Q: The target is a HAD family hydrolase from Sinirhodobacter populi.

Target sequence: MSVTVTPALVFDCFGTLLHIRAPRNPWKAMLTEARRNSGSPKLDPRREPIPTIEAFAAACGVEFRPEWRHDLDTEIASIELAPGLDEVLHVLRRIGFRLALAGNLASPYVPAVERLLGDLVDVTCFSCDPDIRALKREPEFFEALRTRLGPSTSHILMVGDMTATYEDRRED

Starting minibinder: NEEEEEKETKMKHIKAIFEYLGPLVSDPELKKELKKQYKKLEKEAKKNISLTEFIRAFLKVLAKIVKKIEKELK

Structure prediction before any mutation:
Amino acid sequence: MSVTVTPALVFDCFGTLLHIRAPRNPWKAMLTEARRNSGSPKLDPRREPIPTIEAFAAACGVEFRPEWRHDLDTEIASIELAPGLDEVLHVLRRIGFRLALAGNLASPYVPAVERLLGDLVDVTCFSCDPDIRALKREPEFFEALRTRLGPSTSHILMVGDMTATYEDRRED
Amino acid sequence: NEEEEEKETKMKHIKAIFEYLGPLVSDPELKKELKKQYKKLEKEAKKNISLTEFIRAFLKVLAKIVKKIEKELK
């Protein structure tokens, strides 16, 4: 390598590399119920480092419904990596790209995303990370991403829809 | 419209990717292929296709080029 420049490719998780084949959206159902309860706190599951949907329901002050767990598990089980992208990501790293995942997602999805993609990338940056708690459109997110990529990263090349989020597509 | 503007923005990032890839290649035929595939993506960005379809086209092109570059580097 004749150049010390290290470019980074930043991918969206859902809609680019990953697909939820069985969308159920248990968060919408839960938050709709929470909004009807006077005095319930307004929490965004994409901003809170709360690892279970049961704990999130408790934080919102709503009685947990077992169908929400079932729906979440169904969604998580249906997450698939686009065919052949694992090989592409491996080769991109070998030829000198630094790879990152950037995503707006609730904490319970993080283990599945890391299981499918964690070994294929160098950096992850999720809206629900305890030290971030910010959506992709917010400056704090990009600052965290830049920090995690490191000072030797010279160019950050975005490969995804920076204005659309997993949550936005889910509510369609 | 907004999807067309987003595809143009993506083309700026794609241009940077291809400019990075160029110096990694010594084979003149592969250099020609890089330019050909970049030009093809420019045309795809202007077609009446969704942003999702455009990103899929880009990833397909990237996979093809990356595989050829890996083979040259061996």

A: All structures and binding effects here are computed from modelled interfaces, not measured.

Q: Which way does L51F move predicted binding?

A: It improves. In the binder's third helix, L51 touches target D161, whereas the larger ring lies against G160 and M162. The pose shifts, and binder H13 gains hydrogen bonds to the target backbone at M158 and G160, so the benefit may be partly indirect. This mutant becomes the parent.

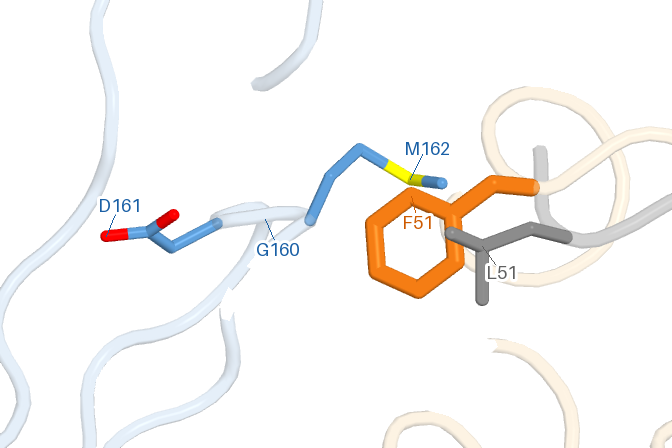
L51F beside target G160, D161 and M162, with the old side chain gray, the new one orange and target residues blue. Throughout, dashed lines are the polar contacts of just the one model drawn; a bond that most other predictions lack is treated as absent in the text.

Q: What does E5R/Y20I/E70D do to predicted affinity?

A: It raises it. In the first helix, I20 keeps tyrosine's contacts with target P7 and F97 and adds H155 and Y166. The shorter D70, in the third helix, preserves the salt bridge to target R94, while position 5 has no lasting contact either way. Better packing at 20 is plausible, but its contribution isn't isolated. All three mutations carry forward.

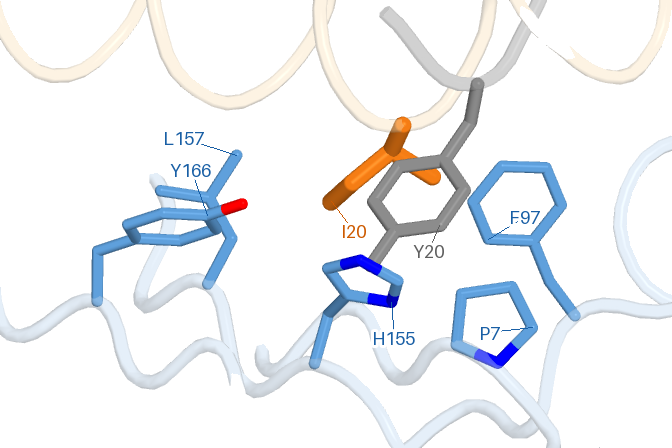
Y20I with target P7, F97, H155, L157 and Y166.

Q: Does A16E/T52V/I55T improve modelled affinity?

A: No, it holds about steady. E16 keeps alanine's contact with target L157, adding a hydrogen bond to H155 and a salt bridge to R170. However, T55 gives up isoleucine's packing on target G160, V52 loses a faint touch on G15, and the pose shifts. Gains and losses may cancel. The parent stays.

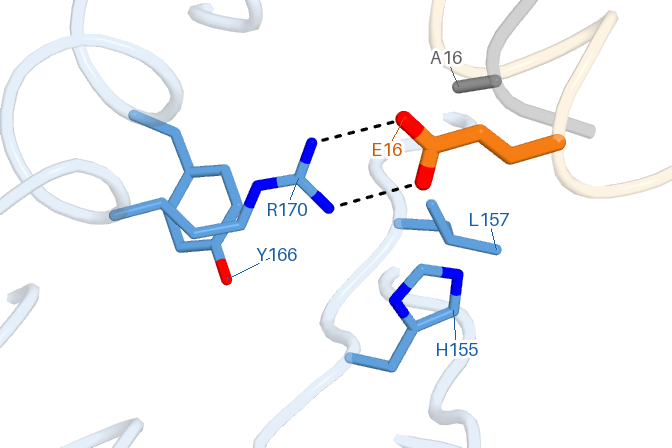
A16E with target H155, L157, Y166 and R170.

Q: In which direction does E3D/K10Q take predicted binding?

A: Upward. The parent's K10 has no stable contact, but Q10 hydrogen-bonds to target T163 and the backbone of M158 and G160. An amide can both donate and accept hydrogen bonds, which suits exposed backbone. The pose shifts, bringing binder R5 to target D168. Position 3 stays off the interface, so Q10 is the likelier cause, though unproven. This is the new parent.

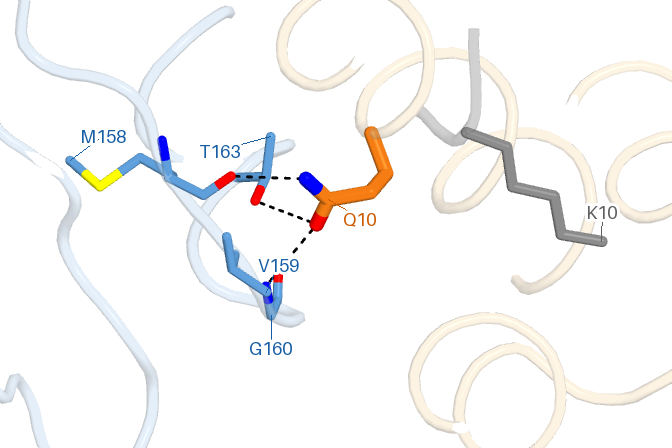
K10Q with target M158, V159, G160 and T163.

Q: How does E6K/I55L affect computed affinity?

A: Hardly at all. K6 turns a glancing contact with target D161 into a salt bridge, and L55 rests more firmly than isoleucine on target T16 and G160. Meanwhile, binder R5 loses its salt bridge and Q10 its bond to target T163, perhaps offsetting those gains. Neither mutation is kept.

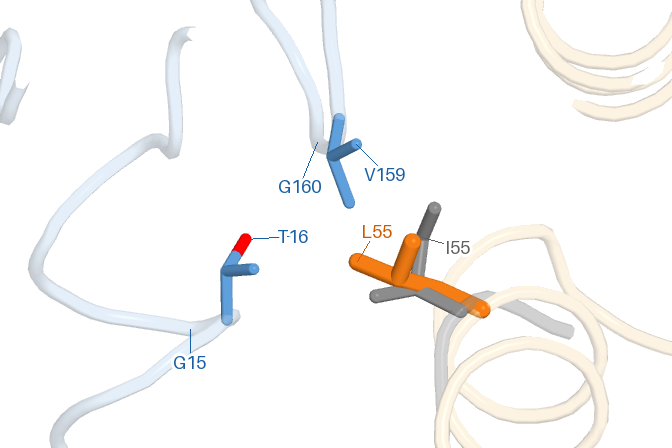
I55L with target G15, T16, V159 and G160.

Q: Is L59I/A63D/D70Y predicted to bind better?

A: No, far worse, and it has no reliable pose. In the parent, L59 sits against target T16 and L85, A63 grazes V88, and D70 pairs with R94. Placing a charge beside valine or removing that salt bridge could be costly, but these third-helix changes can't be separated. The parent stands.

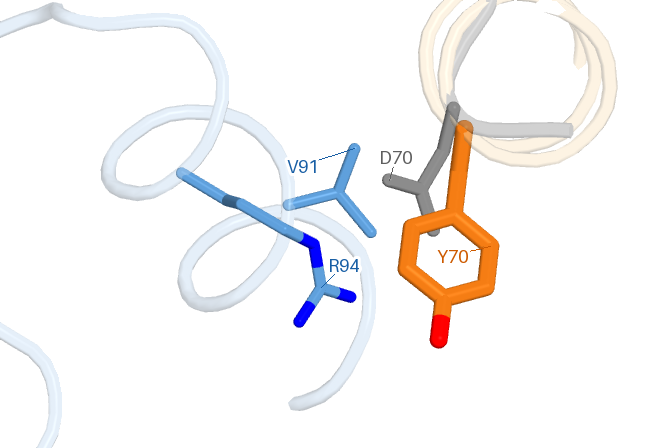
D70Y laid onto the parent's pose, with target V91 and R94.

Q: Which way does predicted binding go with T9A/H13N/V66A?

A: It deteriorates. Binder T9 lies against target T163, A164 and E167, and alanine loses those contacts. N13 retains L157 and the backbone bond to M158, but drops histidine's contacts with T163, Y166 and E167. A66 keeps target V91 but loses L92. Each side chain shrinks, so the combined loss of packing probably matters. The mutant is dropped.

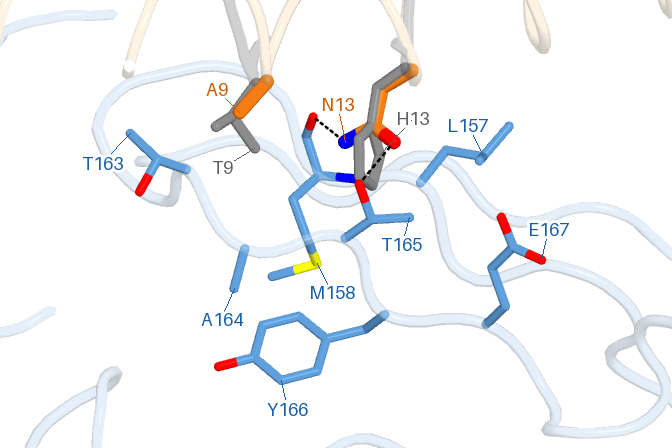
H13N and T9A with target L157, M158, T163, A164, Y166 and E167.

Q: What does H13Y/I20M do to modelled affinity?

A: Nothing meaningful. Y13 still packs on target L157 and M158, but trades histidine's hydrogen bonds for one to R170. Flexible M20 keeps target P7 and F97 and also reaches H155 and L157. Its extra packing may compensate, or both positions may simply tolerate these substitutes. The parent is unchanged.

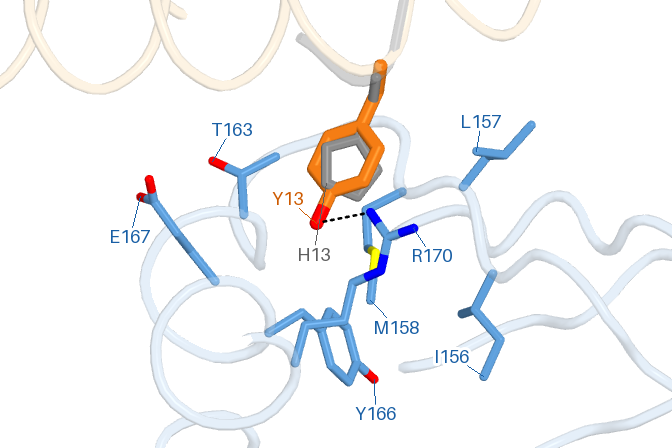
H13Y with target L157, M158, T163, Y166, E167 and R170.

Q: Does A16T strengthen predicted binding?

A: No, it stays about level. Threonine keeps alanine's contact with target L157 and adds H155. There seems to be room here, with little reward for filling it. Alanine stays.

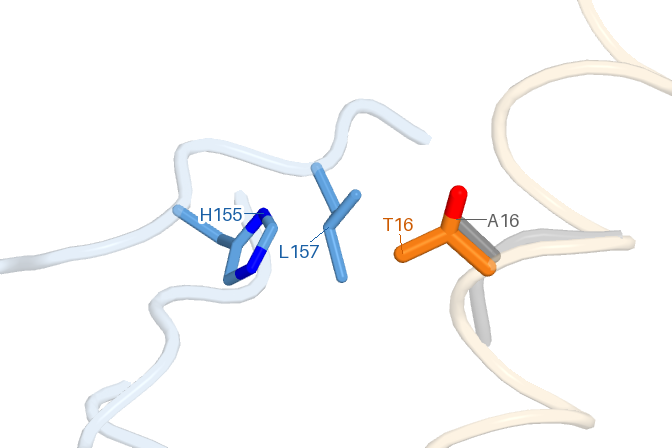
A16T with target H155 and L157.

Q: What direction does predicted binding take with R5V/F51W?

A: Downward. V5 cannot form arginine's salt bridge with target D168, and W51 touches only G160 and D161, as phenylalanine does. Binder Q10 also loses target T163. Earlier mutants lose that salt bridge with no net cost, so tryptophan's bulk may be the trouble, though the contacts don't settle it. Both mutations are discarded.

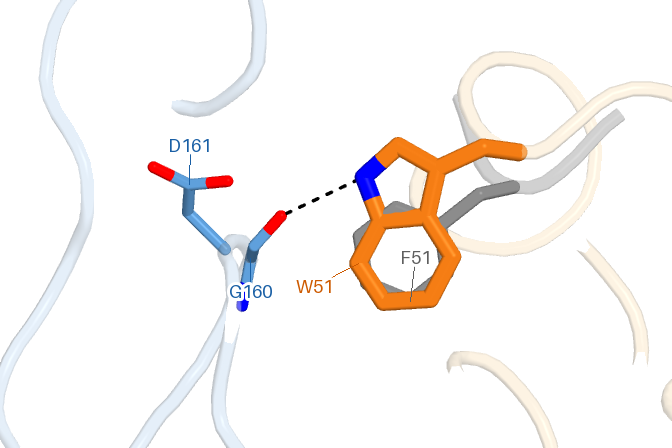
F51W with target G160 and D161.

Q: What is the expected effect of Q10M/L24Q/L73P on affinity?

A: It falls. M10 packs against target M158 and V159, but lacks glutamine's hydrogen bonds. Q24 still meets target I95, now setting a polar group against a hydrophobic one. P73 loses leucine's slight contact with I95 and may fray the helix end. Any of these could contribute, and none is kept.

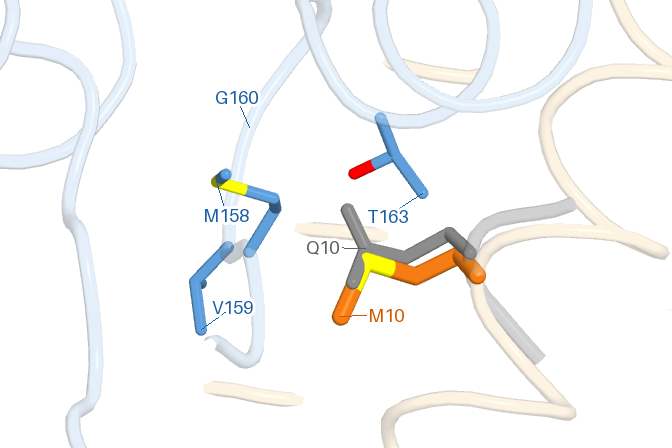
Q10M with target M158, V159, G160 and T163.

Q: Does L21F/L59V/L62R improve computed affinity?

A: No, it drops sharply, with no dependable placement on the target. The parent's L21 contacts target I95, L59 contacts T16 and L85, and L62 contacts V88. Arginine may bury a charge, valine may fall short, and phenylalanine may crowd its neighbours, but the blame can't be divided. The parent remains.

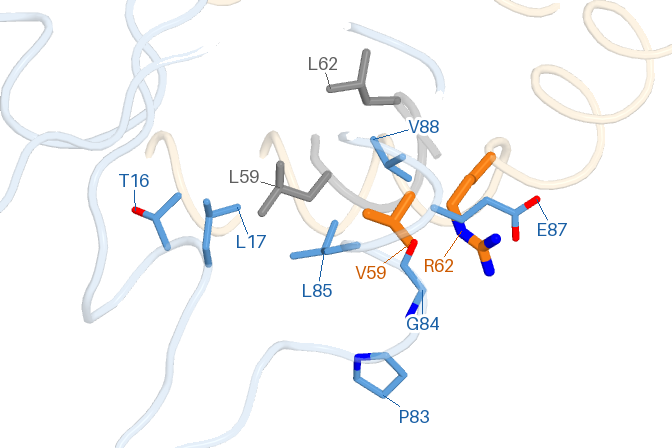
L59V and L62R laid onto the parent's pose, with target T16, L85, E87 and V88.

Q: Which way does R5S/L24I/T52Y shift predicted binding?

A: Neither way appreciably. S5 loses the salt bridge to target D168, I24 has less contact with I95 than leucine, and Y52 reaches G15, which threonine misses. Binder T9 also loses its packing. Either tyrosine compensates or these contacts are individually dispensable. Nothing carries forward.

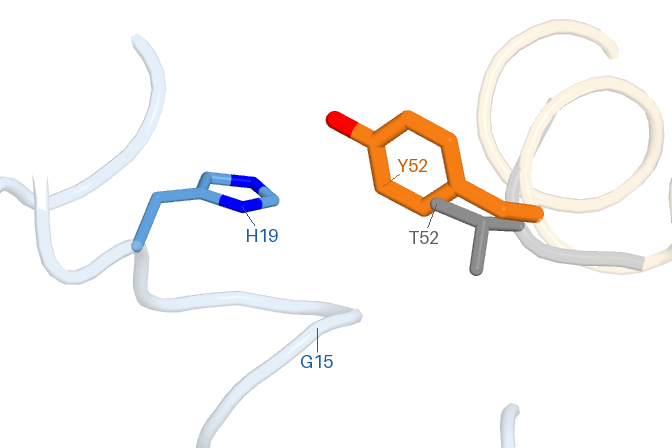
T52Y with target G15 and H19.

Q: What does I20V do to predicted affinity?

A: It holds about steady. The shorter valine loses target P7 but keeps F97, suggesting that the P7 contact adds little. Isoleucine is retained.

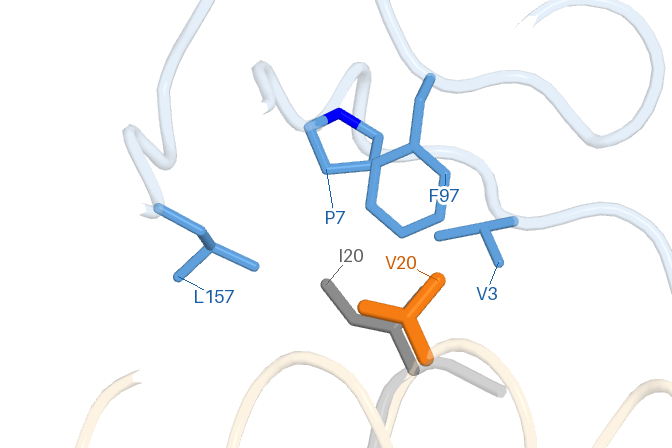
I20V with target V3, P7, F97 and L157.

Q: Is H13F/L21F expected to improve affinity?

A: No, it is much worse, and no trustworthy pose emerges. Phenylalanine cannot make H13's hydrogen bonds to target M158 and E167, and F21 enlarges the leucine facing I95. Tyrosine is tolerated at 13 alongside I20M, while both mutants carrying L21F lose their pose. That casts suspicion on crowding at 21, although L21F is never tested alone. The parent is kept.

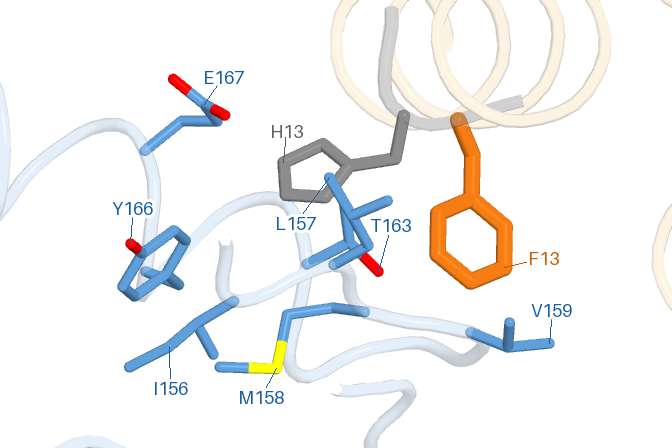
H13F laid onto the parent's pose, with target L157, M158, T163, Y166 and E167.

Q: Which design is best overall?

A: The one carrying E3D/E5R/K10Q/Y20I/L51F/E70D. It is predicted to bind far better than the start, with a confidently modelled interface.

Final sequence: NEDEREKETQMKHIKAIFEILGPLVSDPELKKELKKQYKKLEKEAKKNISFTEFIRAFLKVLAKIVKKIDKELK

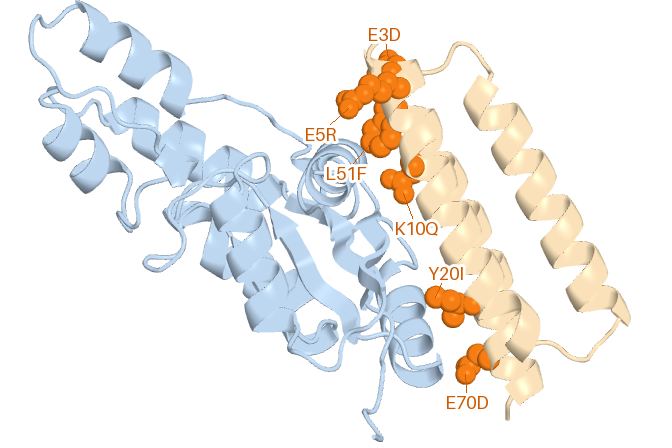
The final complex, with the target pale blue, the binder pale orange and side chains that differ from the start as orange spheres.

Q: What does this target want from a binder?

A: The predictions favor hydrophobic packing from the first and third helices, joined by hydrogen bonds to the target backbone around M158 and G160. Binder Q10 and H13 supply those bonds. Phenylalanine at 51, beside target G160, is the only gain isolated to one mutation.

They also favor aliphatic side chains at binder 17 and 20, facing target L9, L157 and F97, with valine or methionine tolerated at 20. Binder L21, L24, L59, L62 and V66 cover the hydrophobic surface from target L85 to I95, F58 meets V159, and an acid at 70 pairs with R94. Positions 16, 52 and 55 appear permissive, and extra salt bridges bring no reliable gain.

The warnings all come from combined mutations. The predictions disfavor phenylalanine at 21, tryptophan at 51, beta-branched residues at 59, charges at 62 or 63, losing the acid at 70 or the amide at 10, and shrinking 9, 13 and 66 together.